# Designing a minibinder against a bacterial antibiotic biosynthesis monooxygenase

The binder covers a patch of a bacterial antibiotic biosynthesis monooxygenase where a helical stretch lies beside a strand. The helical side offers mainly hydrophobic and small polar side chains, while the strand offers accessible backbone groups and a mix of hydrophobic and acidic side chains.

Target sequence: MLGREEEGILMFVVVAKIKAKAGKGDELAEVFKRLVDYVTENEADTLTYICSRSSKNPDEFVFFERYVNEKAFQDHTSSQQFIEMAAAMQGMVEGPVEMDTYQEIAGKF

Starting binder, 73 residues: MSRREIMRGLGEFFLEFAEYNYERARRRSPSEEADREFDRLMRRIEEAIENGATEDDFRIFFGELFNLLMRMQ

Predicted starting complex, target first:
Amino acid sequence: MLGREEEGILMFVVVAKIKAKAGKGDELAEVFKRLVDYVTENEADTLTYICSRSSKNPDEFVFFERYVNEKAFQDHTSSQQFIEMAAAMQGMVEGPVEMDTYQEIAGKF
Amino acid sequence: MSRREIMRGLGEFFLEFAEYNYERARRRSPSEEADREFDRLMRRIEEAIENGATEDDFRIFFGELFNLLMRMQ
């Protein structure tokens, strides 16, 4: 995708999977909603930031994230609000967050 | 929660995240050099937690971890 790679048109994609401890799903969802609100209002280079809750297991969440480039992702993970969210999740999360990254190749927006 | 408790919790979150995701990356792209870099990062984080890590410390740690993980893909 050379034409889509030109001048920052290639989006850097992150998928993060998070599982709440039993009984903490609703509380964790509220933390995630506040983070999404902050990103929506403040991070111009985070183009897509969607938190979804599993329809089969309400304690399971997935984030789908699109960044203009890797630096935008690094800026997001270095932000005050990301750090505050990570700290706020303590005690609510079962096991480690699983993260995978991808280079965007096509999409409908 | 006190600031100290918040930073300790962030350290635990980071360590679990780092260990899990580094191992996943390592299985795909084994590298002794990356292992050494990861081990140094983990030691720095453990020392920072013991010595009163700050939010800025964790910003640096996340940045270094993500940089390492990206190079292994």

Binder helix 1 runs from target Ala86 to the strand around Val97 to Asp100, and helix 3 covers target Phe73, Thr77, Phe82 and Ile83. All structures and binding changes here are computed predictions, not measurements. Each variant is made from, and compared with, the parent sequence, meaning the best design up to that point.

## 1. Arg24His

Binder Arg24, in helix 1, forms salt bridges with target Glu98 and Asp100 and a hydrogen bond to the Met99 backbone. According to the prediction, the Arg24His variant binds worse than the parent sequence. His24 holds no lasting contact, probably because histidine is too short and mostly uncharged.

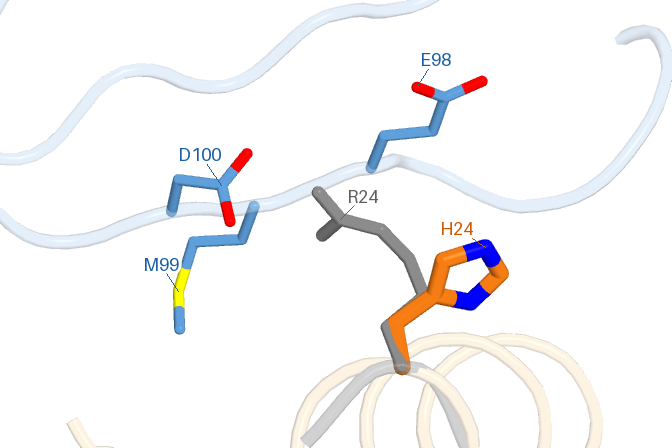
Arg24His beside target Glu98, Met99 and Asp100, with the old side chain gray, the new one orange and target residues blue. Each close-up shows one of several predicted models, with close polar atoms joined by dashes; the discussion ignores those that don't recur across predictions.

## 2. Glu47Arg

Binder Glu47 sits in helix 2, clear of the target. The Glu47Arg variant brings no predicted gain or loss and is set aside. Arg47 is also out of reach, which likely makes the charge reversal harmless.

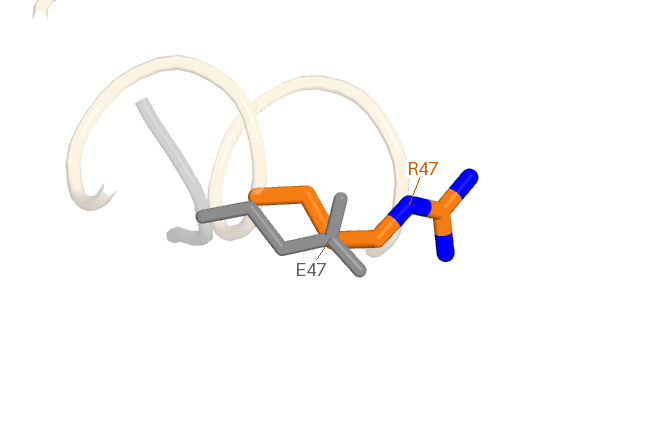
Glu47Arg, with no target residue near enough to draw.

## 3. Gly63Pro

Binder Gly63, in helix 3, has no stable target contact. For the Gly63Pro variant, the predicted strength of binding grows, and it becomes the parent sequence. Pro63 grazes target Gln74, and binder Asn67 gains a hydrogen bond to the same residue. Proline usually disrupts helices, but here it may settle the backbone into a shape that suits the target.

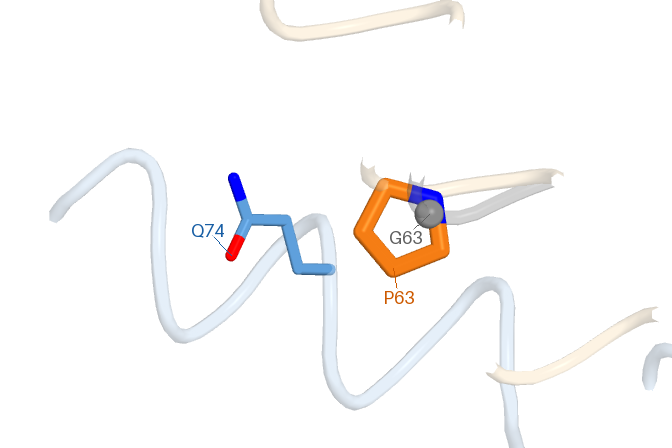
Gly63Pro beside target Gln74.

## 4. Asn21Arg

Binder Asn21, in helix 1, hydrogen-bonds to the backbone of target Val97 and Met99. Asn21Arg is expected to weaken binding greatly. The binder can no longer be placed reliably, so the contacts of Arg21 are unknown. A short amide can both donate to and accept from a strand's backbone, a fit that arginine probably cannot reproduce.

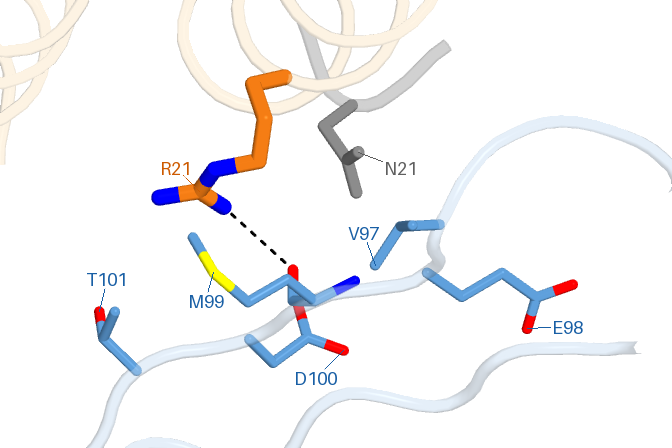
Asn21Arg with target residues Val97 through Thr101.

## 5. Glu55Ala and Pro63Gly

In binder helix 3, Glu55 hydrogen-bonds to target Gln80 and rests on Ile83, while Pro63 brushes target Gln74. The variant with Glu55Ala and Pro63Gly is predicted to bind worse than the parent sequence. Ala55 loses the Gln80 bond, and the hydrogen bonds from binder Arg59 and Asn67 to the target also disappear. Undoing the helpful proline could explain the decline by itself, so the effect of alanine is unclear.

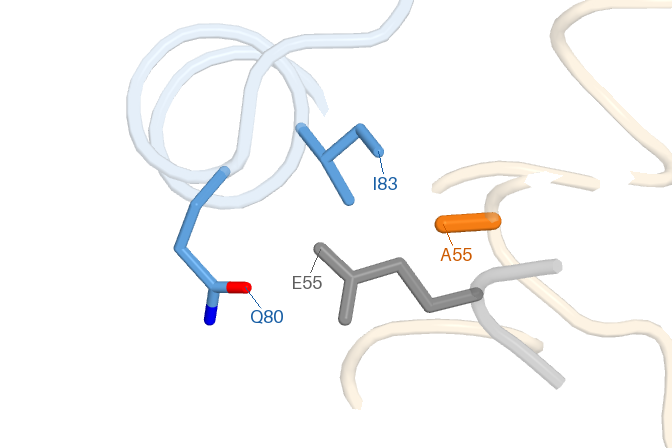
Glu55Ala beside target Gln80 and Ile83.

## 6. Arg3Glu

Binder Arg3, early in helix 1, has no consistent partner on the target. The Arg3Glu variant shows no computed gain or loss and is not kept. Glu3 finds no partner either.

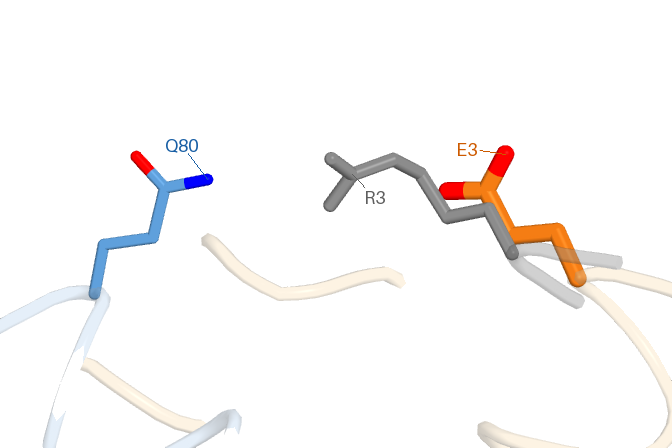
Arg3Glu with target Gln80.

## 7. Met7Phe

Binder Met7, in helix 1, makes no lasting target contact. For the Met7Phe variant, the modelled strength of binding persists, and the parent sequence stays. Phe7 only skims target Ile83, apparently too lightly to help, and binder Asn67 loses its bond to target Gln74.

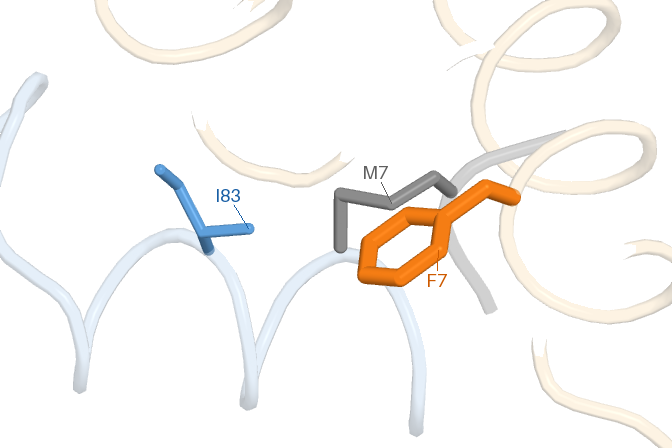
Met7Phe beside target Ile83.

## 8. Arg24Gly

Binder Arg24 lies against target Glu98, pairs with its charge and that of Asp100, and bonds to the Met99 backbone. Arg24Gly is expected to weaken binding sharply. Gly24 retains none of these contacts. Glycine may also loosen helix 1, which would fit a larger loss than with histidine.

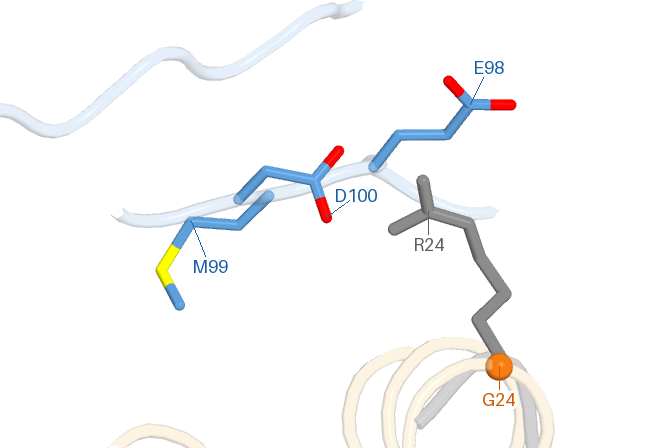
Arg24Gly with target Glu98, Met99 and Asp100.

## 9. Gln73Asn

Gln73, in the loop that ends the binder, hydrogen-bonds to target Thr101. According to the prediction, the Gln73Asn variant binds about as well as the parent sequence, which is retained. The shorter Asn73 loses the bond, while binder Arg59 gains contact with target Ile83. A bond from a flexible chain end probably contributes little.

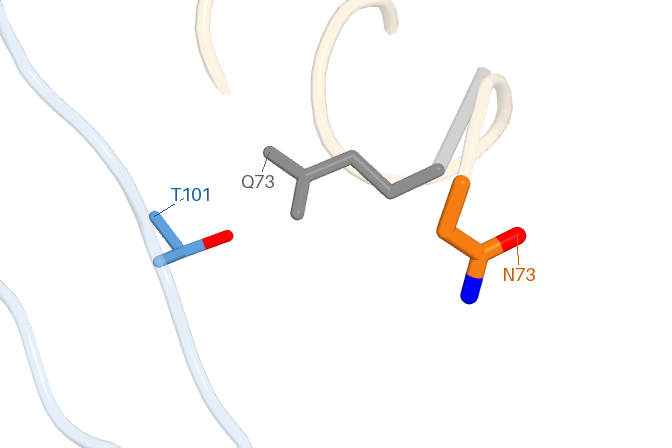
Gln73Asn near target Thr101.

## 10. Phe17Tyr

Binder Phe17, in helix 1, sits against target Val97 and Met99. The Phe17Tyr variant is dropped, as its predicted binding is worse. Tyr17 keeps Val97 but loses Met99. Binder Phe13 also leaves target Val97, and binder Tyr20 loses its hydrogen bond to target Glu98. The added hydroxyl likely fits this hydrophobic spot poorly and displaces its neighbours.

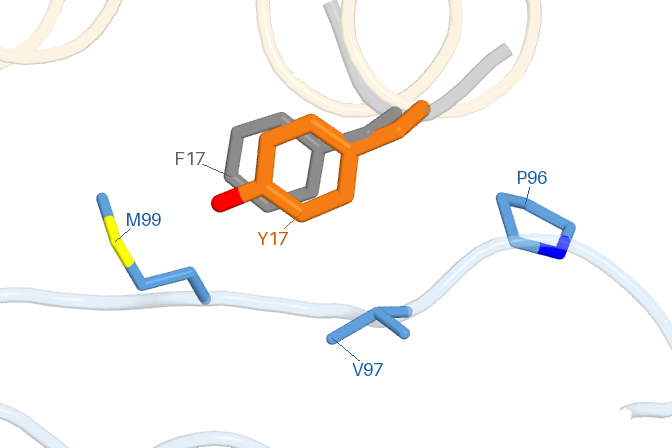
Phe17Tyr with target Pro96, Val97 and Met99.

## 11. Arg24Leu and Gln73Arg

Binder Arg24 engages target Glu98, Met99 and Asp100, and binder Gln73 bonds to target Thr101. With Arg24Leu and Gln73Arg together, the predicted strength of binding shrinks greatly. Leu24 still touches Glu98 but makes no polar contacts. Arg73 keeps Thr101 and takes over the Asp100 salt bridge and the Met99 backbone bond. Given the other substitutions at position 24, losing that arginine is the likely cause, though neither change is isolated.

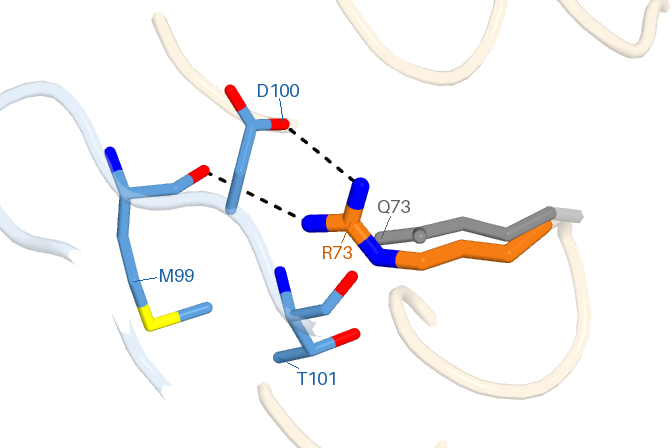
Gln73Arg beside target Met99, Asp100 and Thr101.

## 12. Glu55Asp

Binder Glu55 reaches from helix 3 to target Gln80 and Ile83. Glu55Asp is expected to improve binding and is carried forward. Asp55 keeps the Gln80 hydrogen bond, although it lies near the like charge of target Glu84. Binder Arg3 now forms a salt bridge with Glu84, and binder Phe58 and Arg59 settle against Ile83. The shorter side chain may let the helix seat better, outweighing the lost contacts of binder Phe13 with target Val97 and of Arg59 with the target Ser78 backbone.

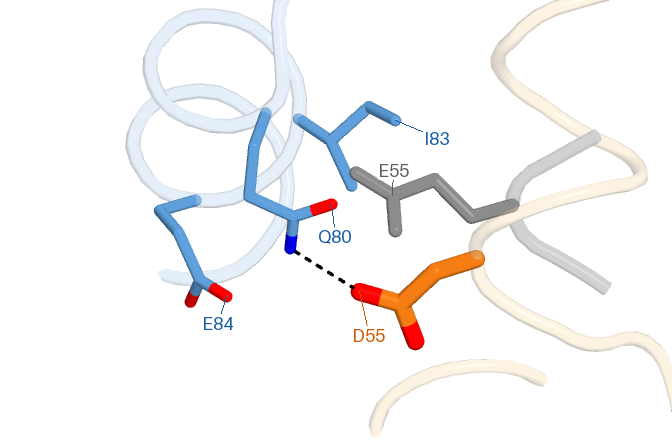
Glu55Asp with target Gln80, Ile83 and Glu84.

## 13. Leu10Arg

Binder Leu10, in helix 1, covers target Ala86 and Ala87. According to the prediction, the Leu10Arg variant binds far worse than the parent sequence. Arg10 touches target Ile83 and Ala87 and bonds to the Ile83 backbone, but it leaves Ala86, and the salt bridge from binder Arg3 is lost. Burying a charge against this nonpolar patch probably costs more than the new bond returns.

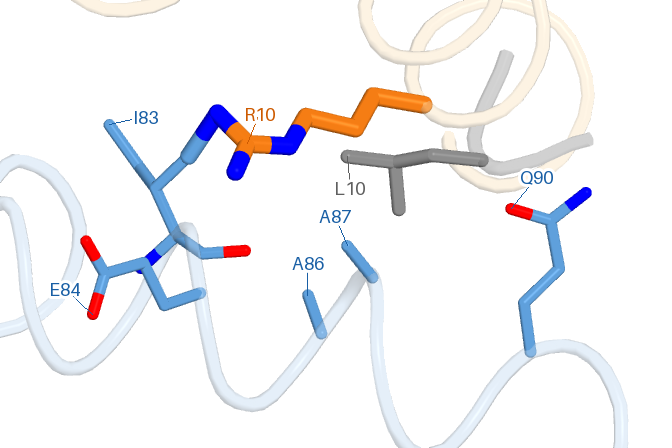
Leu10Arg with target Ile83, Glu84, Ala86, Ala87 and Gln90.

## 14. Met70Gln

Binder Met70, late in helix 3, leans on target Phe12, Glu70 and Phe73. The Met70Gln variant gives no predicted gain or loss, so the parent sequence stands. Gln70 keeps only Phe12, and binder Asn67 loses its bond to target Gln74. New packing by binder Arg59 on target Gln80, and by binder Gln73 on target Thr101, may compensate.

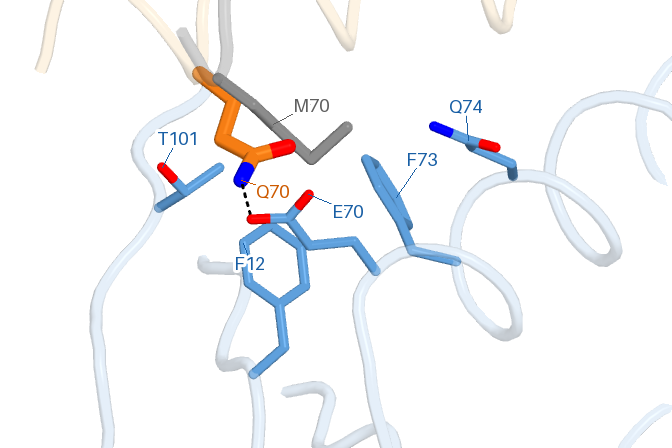
Met70Gln with target Phe12, Glu70, Phe73, Gln74 and Thr101.

## 15. Asp39Glu

Binder Asp39 lies in helix 2, away from the interface. For the Asp39Glu variant, the computed strength of binding holds level, and the substitution is not kept. Glu39 has the same charge and likewise does not reach the target.

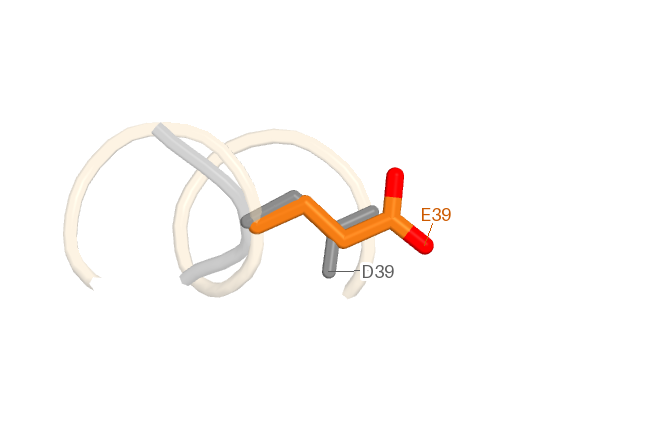
Asp39Glu, with no target residue close enough to show.

## 16. Phe66Tyr and Met70Glu

In binder helix 3, Phe66 nestles among target Phe73, Thr77, Phe82 and Met99, while binder Met70 meets target Phe12, Glu70 and Phe73. Phe66Tyr with Met70Glu is expected to weaken binding greatly. Tyr66 keeps the same partners, whereas the new binder glutamate retains Phe12 and sits close to the target's own Glu70. Charge repulsion, a buried hydroxyl or both could be responsible.

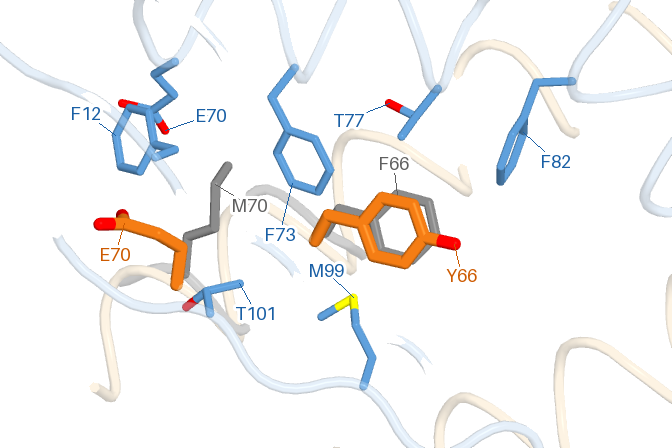
Phe66Tyr and Met70Glu among target residues including Phe12, Glu70, Phe73, Thr77, Phe82 and Met99.

## 17. Gly11Phe and Met70Gln

Binder Gly11, in helix 1, has no regular target contact, and binder Met70 rests on target Phe12, Glu70 and Phe73. The variant with Gly11Phe and Met70Gln is predicted to bind better and becomes the parent sequence.

Gln70 now hydrogen-bonds to target Thr101. Binder Met1, Ile6 and Leu10 gain contacts with target Ala88, Ala87 and Ile83, respectively, while others go, including the binder Arg3 salt bridge. Met70Gln alone is neutral, which points to Gly11Phe or the combination. Phe11 has no stable target contact to explain this, but replacing glycine may steady helix 1.

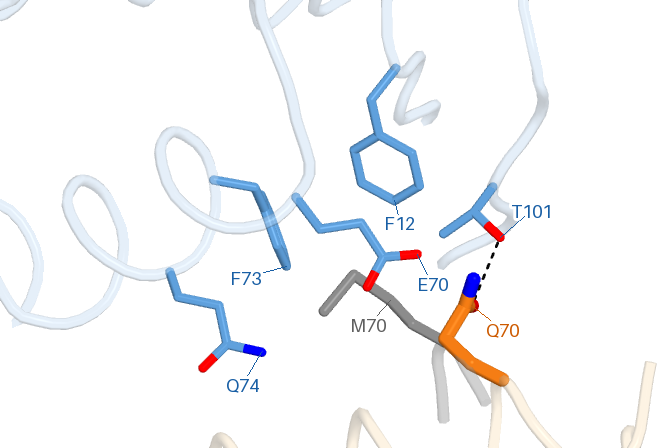
Met70Gln near target Phe12, Glu70, Phe73, Gln74 and Thr101.

## 18. Glu16Pro

Binder Glu16, in helix 1, lies against target Pro96. The Glu16Pro variant yields no predicted gain or loss and is not adopted. Pro16 only just reaches Pro96, suggesting that close packing from this position matters little.

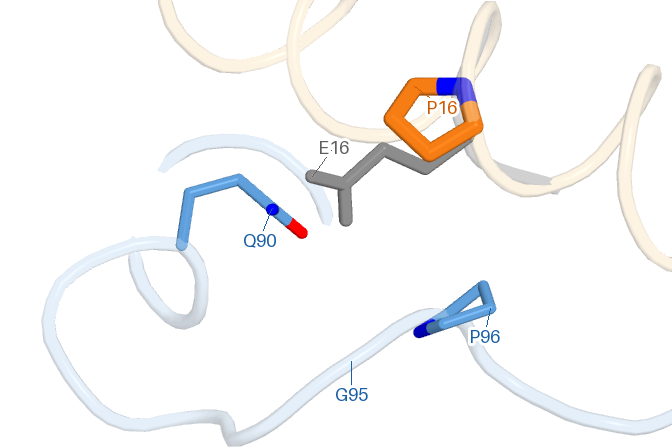
Glu16Pro with target Gln90, Gly95 and Pro96.

## What the target wants from a binder

The best design is variant 17, which carries Gly11Phe, Glu55Asp, Gly63Pro and Met70Gln. It is predicted to bind far better than the starting binder, with a confidently modelled interface.

Final sequence: MSRREIMRGLFEFFLEFAEYNYERARRRSPSEEADREFDRLMRRIEEAIENGATDDDFRIFFPELFNLLQRMQ

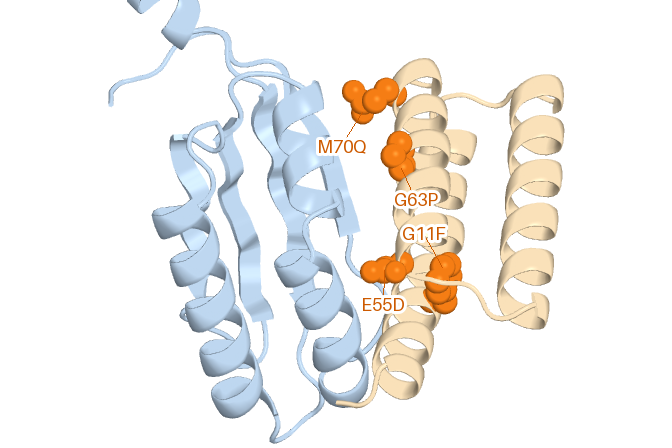
The whole final complex, with the target pale blue, the binder pale orange and side chains that differ from the start as orange spheres.

Along the target strand, the predictions favor a short amide at binder position 21 for the Val97 and Met99 backbone, arginine at 24 for acidic Glu98 and Asp100, and phenylalanine over tyrosine at 17. On the helical side they favor leucine over arginine at binder position 10, aspartate at 55 and proline at 63. Phenylalanine at 11 with glutamine at 70 is also preferred. Binder Phe13, Phe58, Phe62 and Phe66 supply much of the modelled hydrophobic packing, although none is varied alone.

The predictions disfavor replacing binder Asn21 or Arg24, putting charged or polar groups on the nonpolar patches beneath positions 10 and 17, and combining tyrosine at 66 with an acid near target Glu70. The substitutions tried in helix 2, away from the target, make little predicted difference.